The site on this acyl carrier protein from Burkholderiales mixes greasy and charged chemistry. Its helices expose L38, M41 and F45 among the acidic E42, E48, D49 and E57, while nearby loops supply D36, R54 and R63. A binder has to cover the nonpolar side chains without stranding the charges around them.

Target sequence: MTSTTLVRIASILEKDFHADPLLVLPSTALAELGLDSLALMEFVFAVEDEFELRIPEDRLDPREAGITLQRLCEVIDGLVAARPELSTKSK

Starting binder: SNESEREEFLEDIERRVERLLEKLRSRAKGVSPEKVDRAIGEVRSDVRRILRSVDEDDDDEDRDAIMDAIYDKVRKLKRAIDELARQQ

Structure prediction before any mutation:
């Protein structure tokens, strides 16, 4: 039920972007987090650094209405799985 | 005052943009420092030009458009740096 990817993203949002923990749910849209356009870009950079990857623009537009944390997790999980040298599952 | 609020908005945006530009520079390992510094300099200049257009009477919609324009400049820089790094 609880995704390791979501836990890591939630930590970033709560620690570095001061998101309300009650809002950090899979169904929450990025637009609902109170982040302006620059903060959204800072957040995307932080996610890319955390997972040691680059998210292609055709996989995610953080300003697109309706992009949820669950969708973001799905994009990240797909990118991690496509990198054989980093496709080790933990727990 | 409106002028003081405008100045605080502009300073905040510049500070946040500089943080983003510095992160982009740090990500550009393996790319020519001269090309990266020039591209960053061009974006910094563009952002300052956009911010000089901000009026004291601009409403939230005008400021959202300004933020979107700045976002687009930084996003294009990220794409360019990512492409240069791929060519290494």
């Amino acid at each position: 039920m609880t995704s390791t990817t979501l836990v890591r993203i939630a930590s970033i949002l709560e620690k570095d972007f001061h998101a309300d923990p009650l809002l950090v749910l899979p169904s929450t849209a990025l637009a609902e987090l109170g982040l302006d356009s620059l903060a959204l870009m800072e957040f995307v950079f932080a996610v890319e650094d955390e997972f040691e990857l680059r998210i292609p623009e055709d996989r995610l537009d953080p300003r697109e209405a309706g992009i949820t944390l669950q969708r973001l997790c799905e994009v990240i999980d797909g990118l991690v799985a496509a990198r054989p040298e980093l496709s080790t599952k933990s727990k | 005052s409106n002028e003081s609020e405008r100045e605080e908005f502009l300073e905040d945006i510049e500070r946040r943009v500089e943080r983003l530009l510095e992160k982009l520079r740090s990500r550009a390992k393996g790319v020519s420092p001269e090309k990266v510094d020039r591209a960053i300099g061009e974006v910094r200049s563009d952002v300052r030009r956009i911010l000089r257009s901000v009026d004291e009477d601009d409403d939230d919609e005008d400021r959202d458009a300004i933020m979107d324009a700045i976002y687009d400049k930084v996003r294009k820089l990220k794409r360019a740096i990512d492409e240069l790094a791929r060519q290494q």

The binder meets the site with helices 1 and 3. All structures and binding outcomes here are computer predictions, and none is measured. Each mutant is made from, and compared with, the best binder so far, called the template.

The first mutant is L20F+D68E+V74A. L20 lies against target M41, E42 and F45, D68 bonds to target S37 and R63, and V74 touches M41. Predicted affinity is lower. F20 loses E42, E68 keeps only the R63 salt bridge, and A74 hardly reaches M41. Thinner packing and the lost hydrogen bond may both contribute.

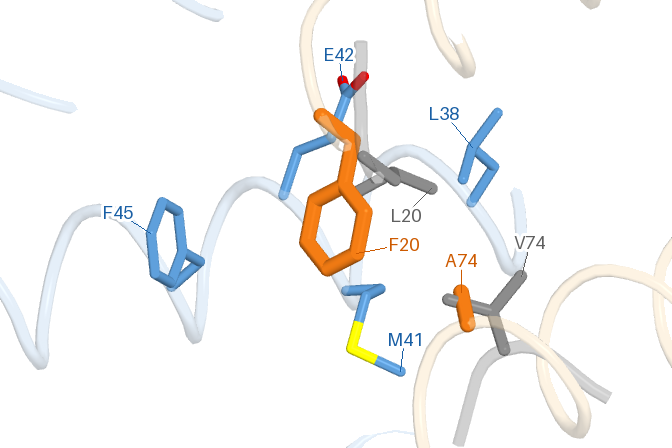
L20F and V74A near target M41 and F45, with old side chains gray, new ones orange and target residues blue. Only one of the repeated predictions is pictured each time, with dashes for its possible hydrogen bonds; a bond that most other predictions lack is treated as absent in the text.

In I13A+L20H+K23N, central L20 changes along with I13, which touches target L38, and K23, which rests on target F45 and pairs with D49. The predicted loss is large. A13 makes no lasting contact, H20 leaves F45, and N23 forms no salt bridge. Smaller or more polar side chains probably cover this patch poorly.

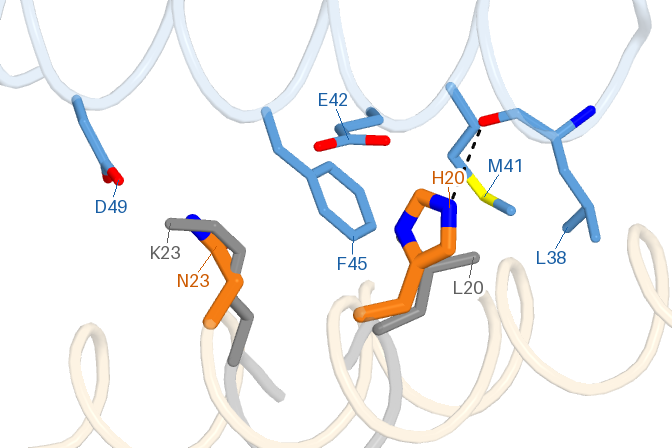
L20H and K23N beside target M41, E42, F45 and D49.

I13L+R16Y+D82P alters two neighbours of target L38, of which R16 also pairs with target D36, and D82, which grazes target R54. This mutant is far less likely to bind, by the model. It has no reliable placement, so contacts cannot explain the result, though proline may disrupt helix 3.

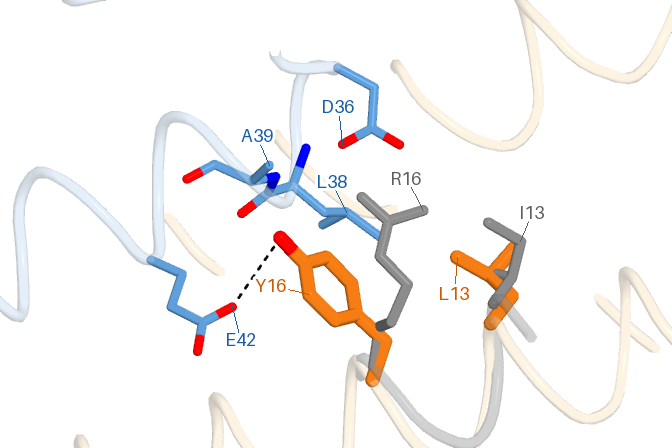
R16Y and I13L near target D36 and L38.

R19K+L20H+K23R replaces the leucine and the flanking salt bridges to target E42 and D49. It comes out far behind in the prediction. H20 stays on the patch and hydrogen-bonds to the backbone of target L38, but neither K19 nor R23 forms a salt bridge. Keeping a charge apparently does not guarantee keeping its partner.

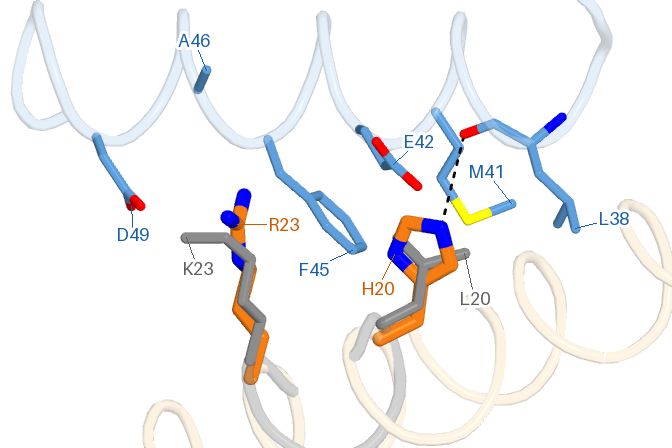
L20H and K23R with target L38, F45 and D49.

R16H+D68N removes salt bridges to target D36 and R63, and changes the side chains touching target L38 and S37. It is predicted to strengthen binding and becomes the template. H16 fits against target L38, A39 and E42 and hydrogen-bonds to E42, N68 hydrogen-bonds to R63, and binder I70 now reaches L38. Closer packing may outweigh the lost ion pairs, although neither mutation is tested alone.

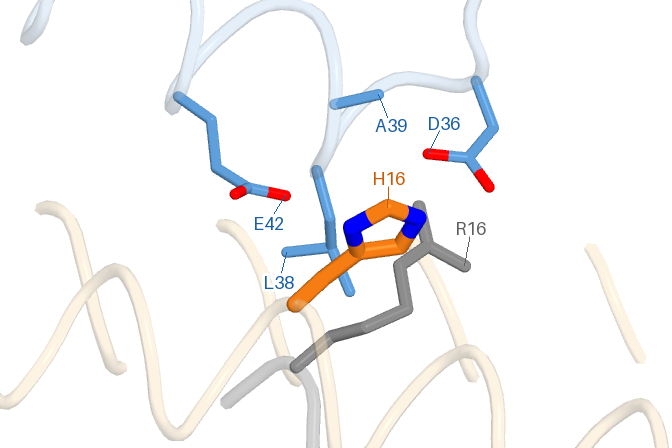
R16H beside target D36, L38, A39 and E42.

L20V+K78E changes L20, now touching target L38 as well as M41, E42 and F45, and K78, which lies on F45. Predicted affinity is much lower. V20 no longer reaches L38, and E78 trades F45 for a salt bridge to target R54, near the like charge of E48. Valine is plausibly too short, and it also suits helices less well.

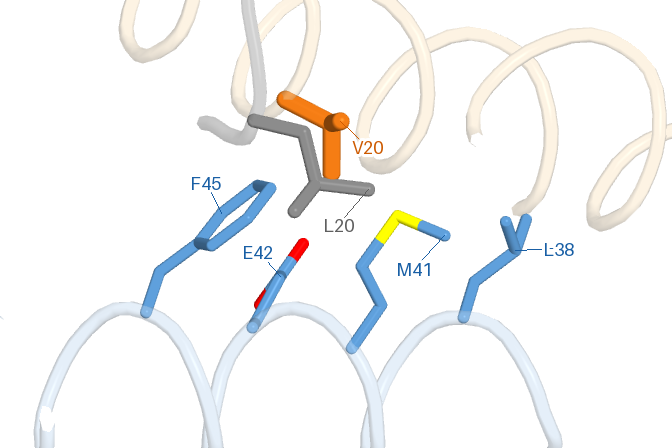
L20V among target L38, M41, E42 and F45.

R27S+D72E+R79L includes the well-connected R27, which bonds to the backbone of target F45, pairs with target E48 and D49, and lies against R54. D72 and R79 pair with target R63 and E57. The result is a predicted loss. E72 keeps its bridge and L79 still touches E57, but S27 only brushes R54, so the missing arginine network is the likeliest cause.

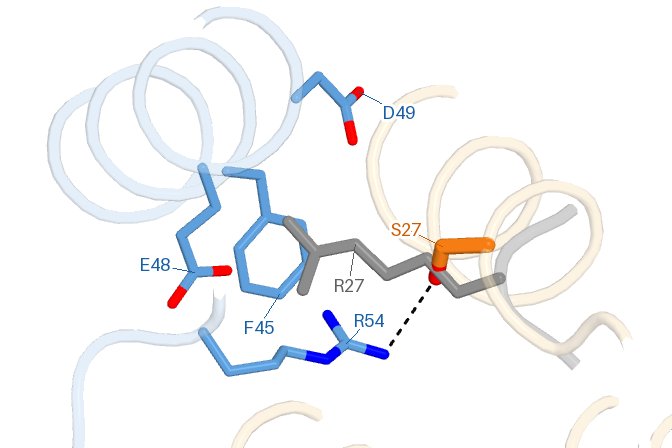
R27S facing target F45, E48, D49 and R54.

L20A+I70L+K78I changes the central leucine, I70 on target L38 and K78 on target F45. It is predicted to weaken binding greatly. The model finds no dependable arrangement of the complex, so a cavity at position 20 is only a guess at the cause.

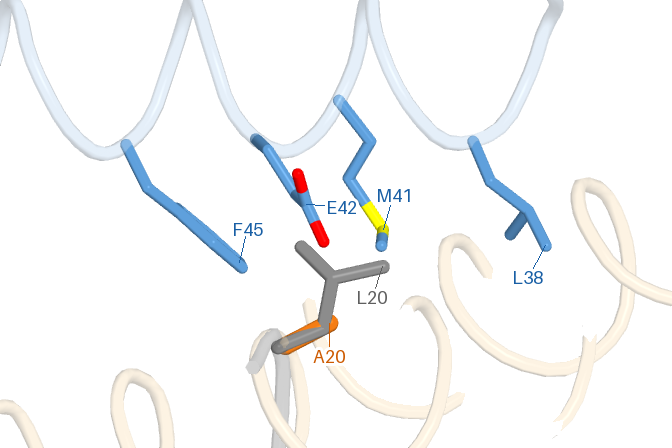
L20A with target L38, M41, E42 and F45.

D12S+R27K+K78M removes a like charge near target D36 and replaces R27 and K78, both on target F45. The mutant falls far behind in the prediction. S12 leaves the interface and M78 touches target M41 and F45. K27 keeps the E48 and D49 bridges but loses the backbone hydrogen bond and R54. Arginine's broad head may offer more than charge, though these modest changes hardly explain so large a drop.

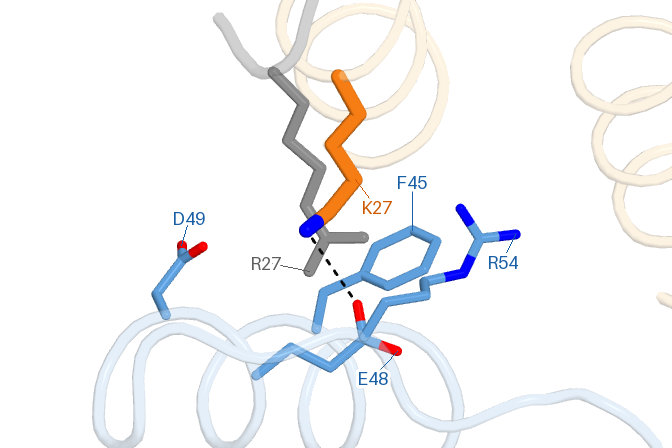
R27K next to target F45, E48, D49 and R54.

In I13S+R19K, the original residues rest on target L38 and E42, respectively. Binding is less likely, by the model. K19 still touches E42, but S13 scarcely meets L38, and binder Y71 loses it too. Poorer cover of that leucine may be responsible.

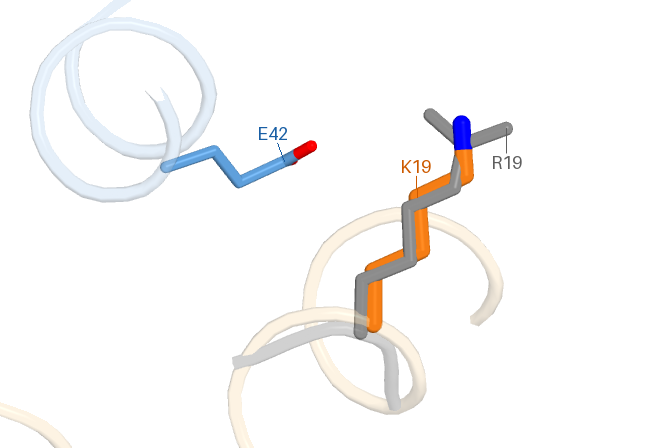
R19K beside target E42.

H16Q+R27E+R75M changes the hydrogen bond partner of target E42, the arginine bridging target E48 and D49, and another paired with target E57. Predicted affinity is lower. Q16 touches only target L38, and M75 lies on M41 and E57. E27 pairs with target R54 but sits near D49, so the new bridge probably fails to repay the lost bonds and the repulsion.

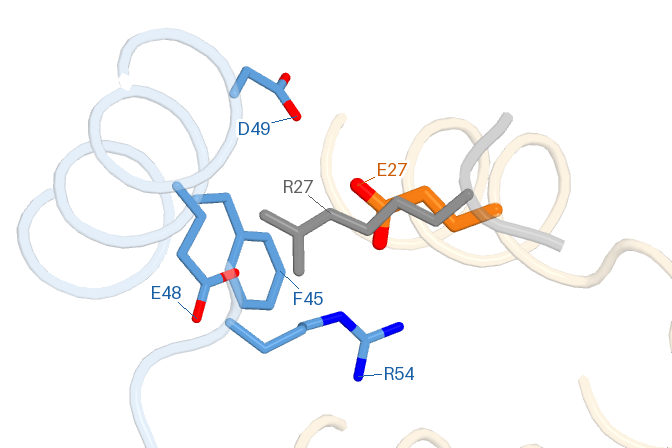
R27E among target F45, E48, D49 and R54.

R27I+M67Y+Y71F replaces that same R27, M67 on target D36 and L38, and Y71 on target S37, L38, M41 and R63. It comes out behind in the prediction. Y67 keeps the same neighbours and F71 exchanges L38 for P62, whereas I27 retains only F45. The lost polar bonds at position 27 are the likeliest cost.

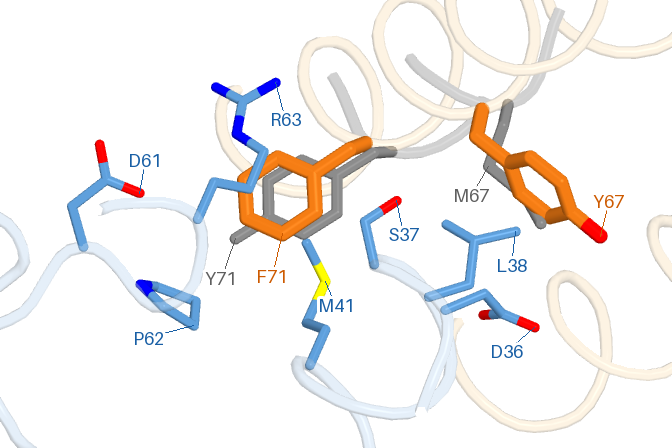
Y71F and M67Y near target D36, S37, M41 and R63.

R19V+L20A+Y71F combines the same tyrosine mutation with changes to R19, on target E42, and L20, spanning the nonpolar patch. A large loss is predicted. V19 still meets E42 and F71 sits as in the previous mutant, but A20 touches only target F45. This again suggests that position 20 needs bulk.

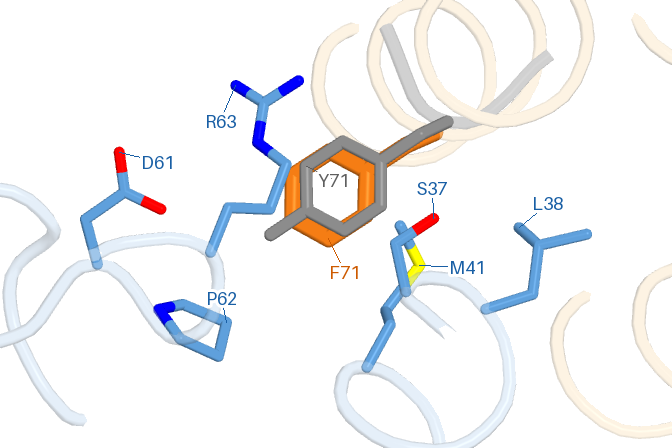
Y71F against target S37, M41, P62 and R63.

L20F+L21V+M67R changes the central leucine, L21, which has no lasting target contact, and M67, on target D36 and L38. The mutant is more likely to bind, by the model, and is the new template. F20 spans target L38, M41, E42 and F45, V21 stays off the interface, and R67 adds a salt bridge to D36 while keeping methionine's packing. That bridge may drive the gain. L20F also appeared in a predicted loss, so its value may depend on the accompanying residues.

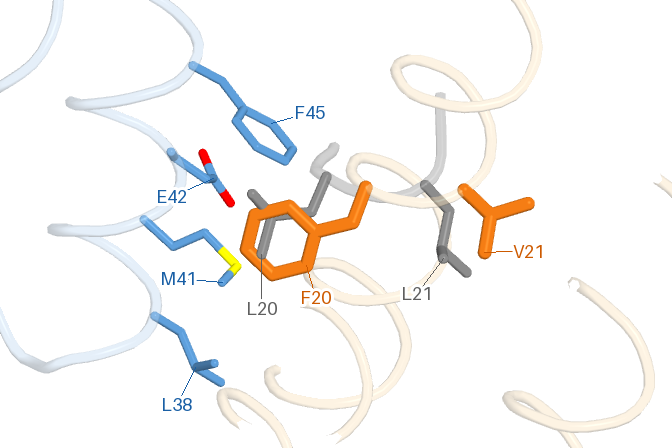
L20F and L21V near target L38, M41, E42 and F45.

I70G+D72Y+K78A replaces a contact with target L38, a salt bridge to target R63, and a lysine now touching target F45 and pairing with E48. Predicted affinity drops sharply. No trustworthy complex emerges, leaving the cause open, although glycine could loosen helix 3.

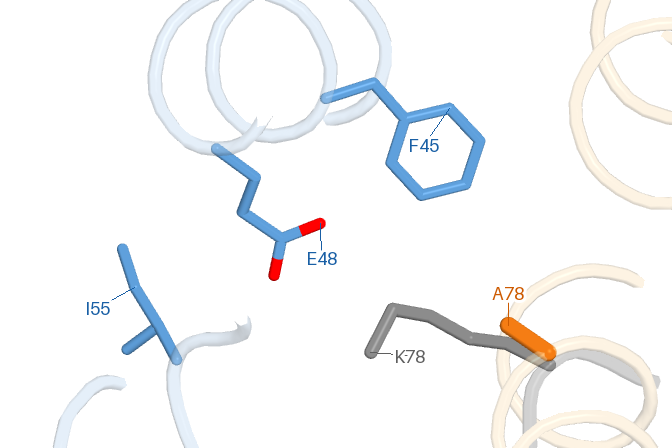
K78A, laid onto the template's pose, near target F45 and E48.

R27E+K35L reverses the charge paired with target E48 and D49 and changes binder K35, a helix 2 residue with no stable target contact. It is predicted to weaken binding substantially. L35 also stays clear, while E27 loses the arginine's bonds and sits near E48. Repulsion is the probable cause, though an effect of L35 on the fold cannot be excluded.

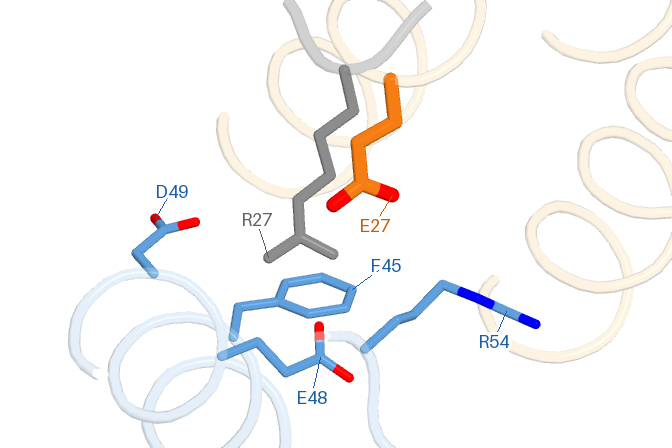
R27E with target F45, E48, D49 and R54.

Y71F+R75K+K78E changes Y71, on target S37, M41, P62 and R63, R75, paired with target E57 but close to R63, and K78, on target F45 and E48. It yields a predicted gain and is carried forward. F71 keeps the same neighbours, and K75 lies on M41 and E57, without the bridge or the nearby like charge. E78, despite its closeness to E48, pairs with target R54, as does binder D82. Better charge matching may explain the gain. Y71F and K78E each appeared in earlier predicted losses, but always alongside a smaller residue at position 20 or 27.

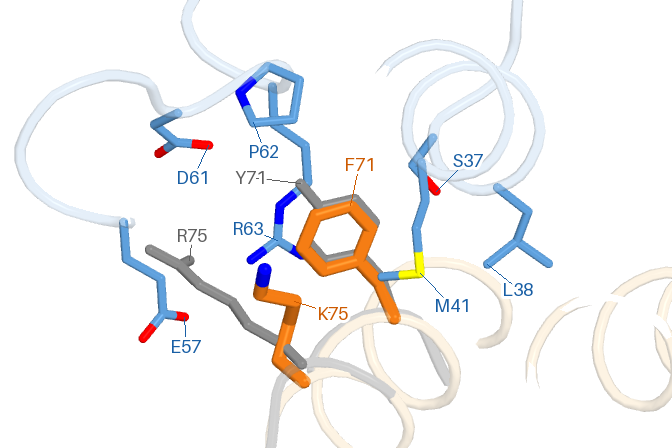
Y71F and R75K near target M41, E57, P62 and R63.

A80K+D82L changes A80, which makes no lasting target contact, and D82, paired with target R54. Predicted affinity is about the same, and the template stays. Neither new residue engages the target, and E78 also loses R54. These edge bridges therefore seem dispensable, which weakens them as an explanation for the preceding gain.

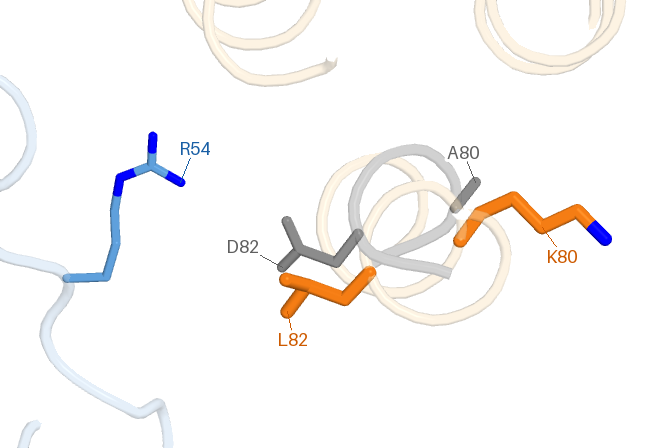
D82L and A80K with target R54.

R27H+N68H+F71L replaces R27, on target F45, E48 and R54, N68, bonded to target R63, and F71, covering target S37, M41, P62 and R63. It is much less likely to bind, by the model. H27 retains only R54, H68 touches R63 without a hydrogen bond, and L71 meets only L38 and M41. With binder D72 also losing R63, both ends of the interface probably loosen.

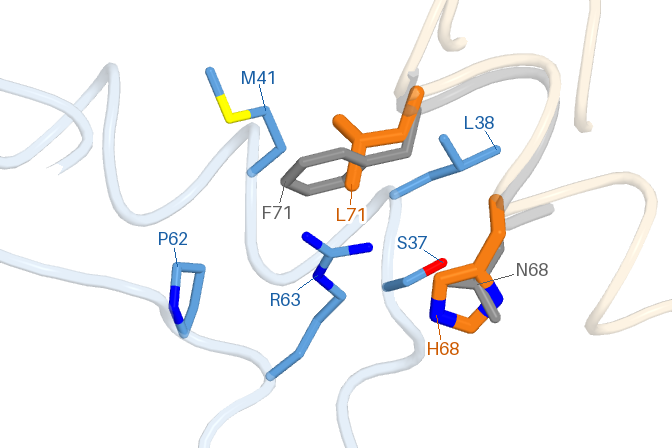
F71L and N68H near target S37, M41, P62 and R63.

The best design carries R16H+L20F+L21V+M67R+D68N+Y71F+R75K+K78E. Its modelled interface is confident, and its predicted affinity is far higher than that of the starting binder.

Final binder: SNESEREEFLEDIERHVERFVEKLRSRAKGVSPEKVDRAIGEVRSDVRRILRSVDEDDDDEDRDAIRNAIFDKVKKLERAIDELARQQ

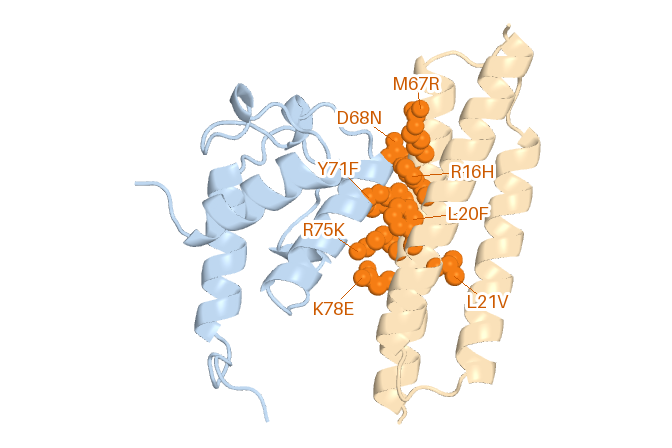
The final complex, with the target pale blue, the binder pale orange and side chains that differ from the start as orange spheres.

For this target, the predictions favor a broad nonpolar cover over L38, M41 and F45. On the binder, that means leucine or phenylalanine at position 20 and an aromatic ring at 71, supported by L24, I70 and V74. Around it they favor polar side chains with specific partners: H16 and R19 for target E42, K23 for D49, R67 for D36, and N68 and D72 for R63. Arginine is preferred at 27, where it reaches target F45 and E48, and every mutant replacing it is a predicted loss.

The predictions disfavor alanine, valine or histidine at 20, an acid at 27, and possibly proline or glycine within helix 3, while the edge bridges to target R54 appear to matter little. Because all mutations come in combinations, these preferences are inferred from patterns across mutants.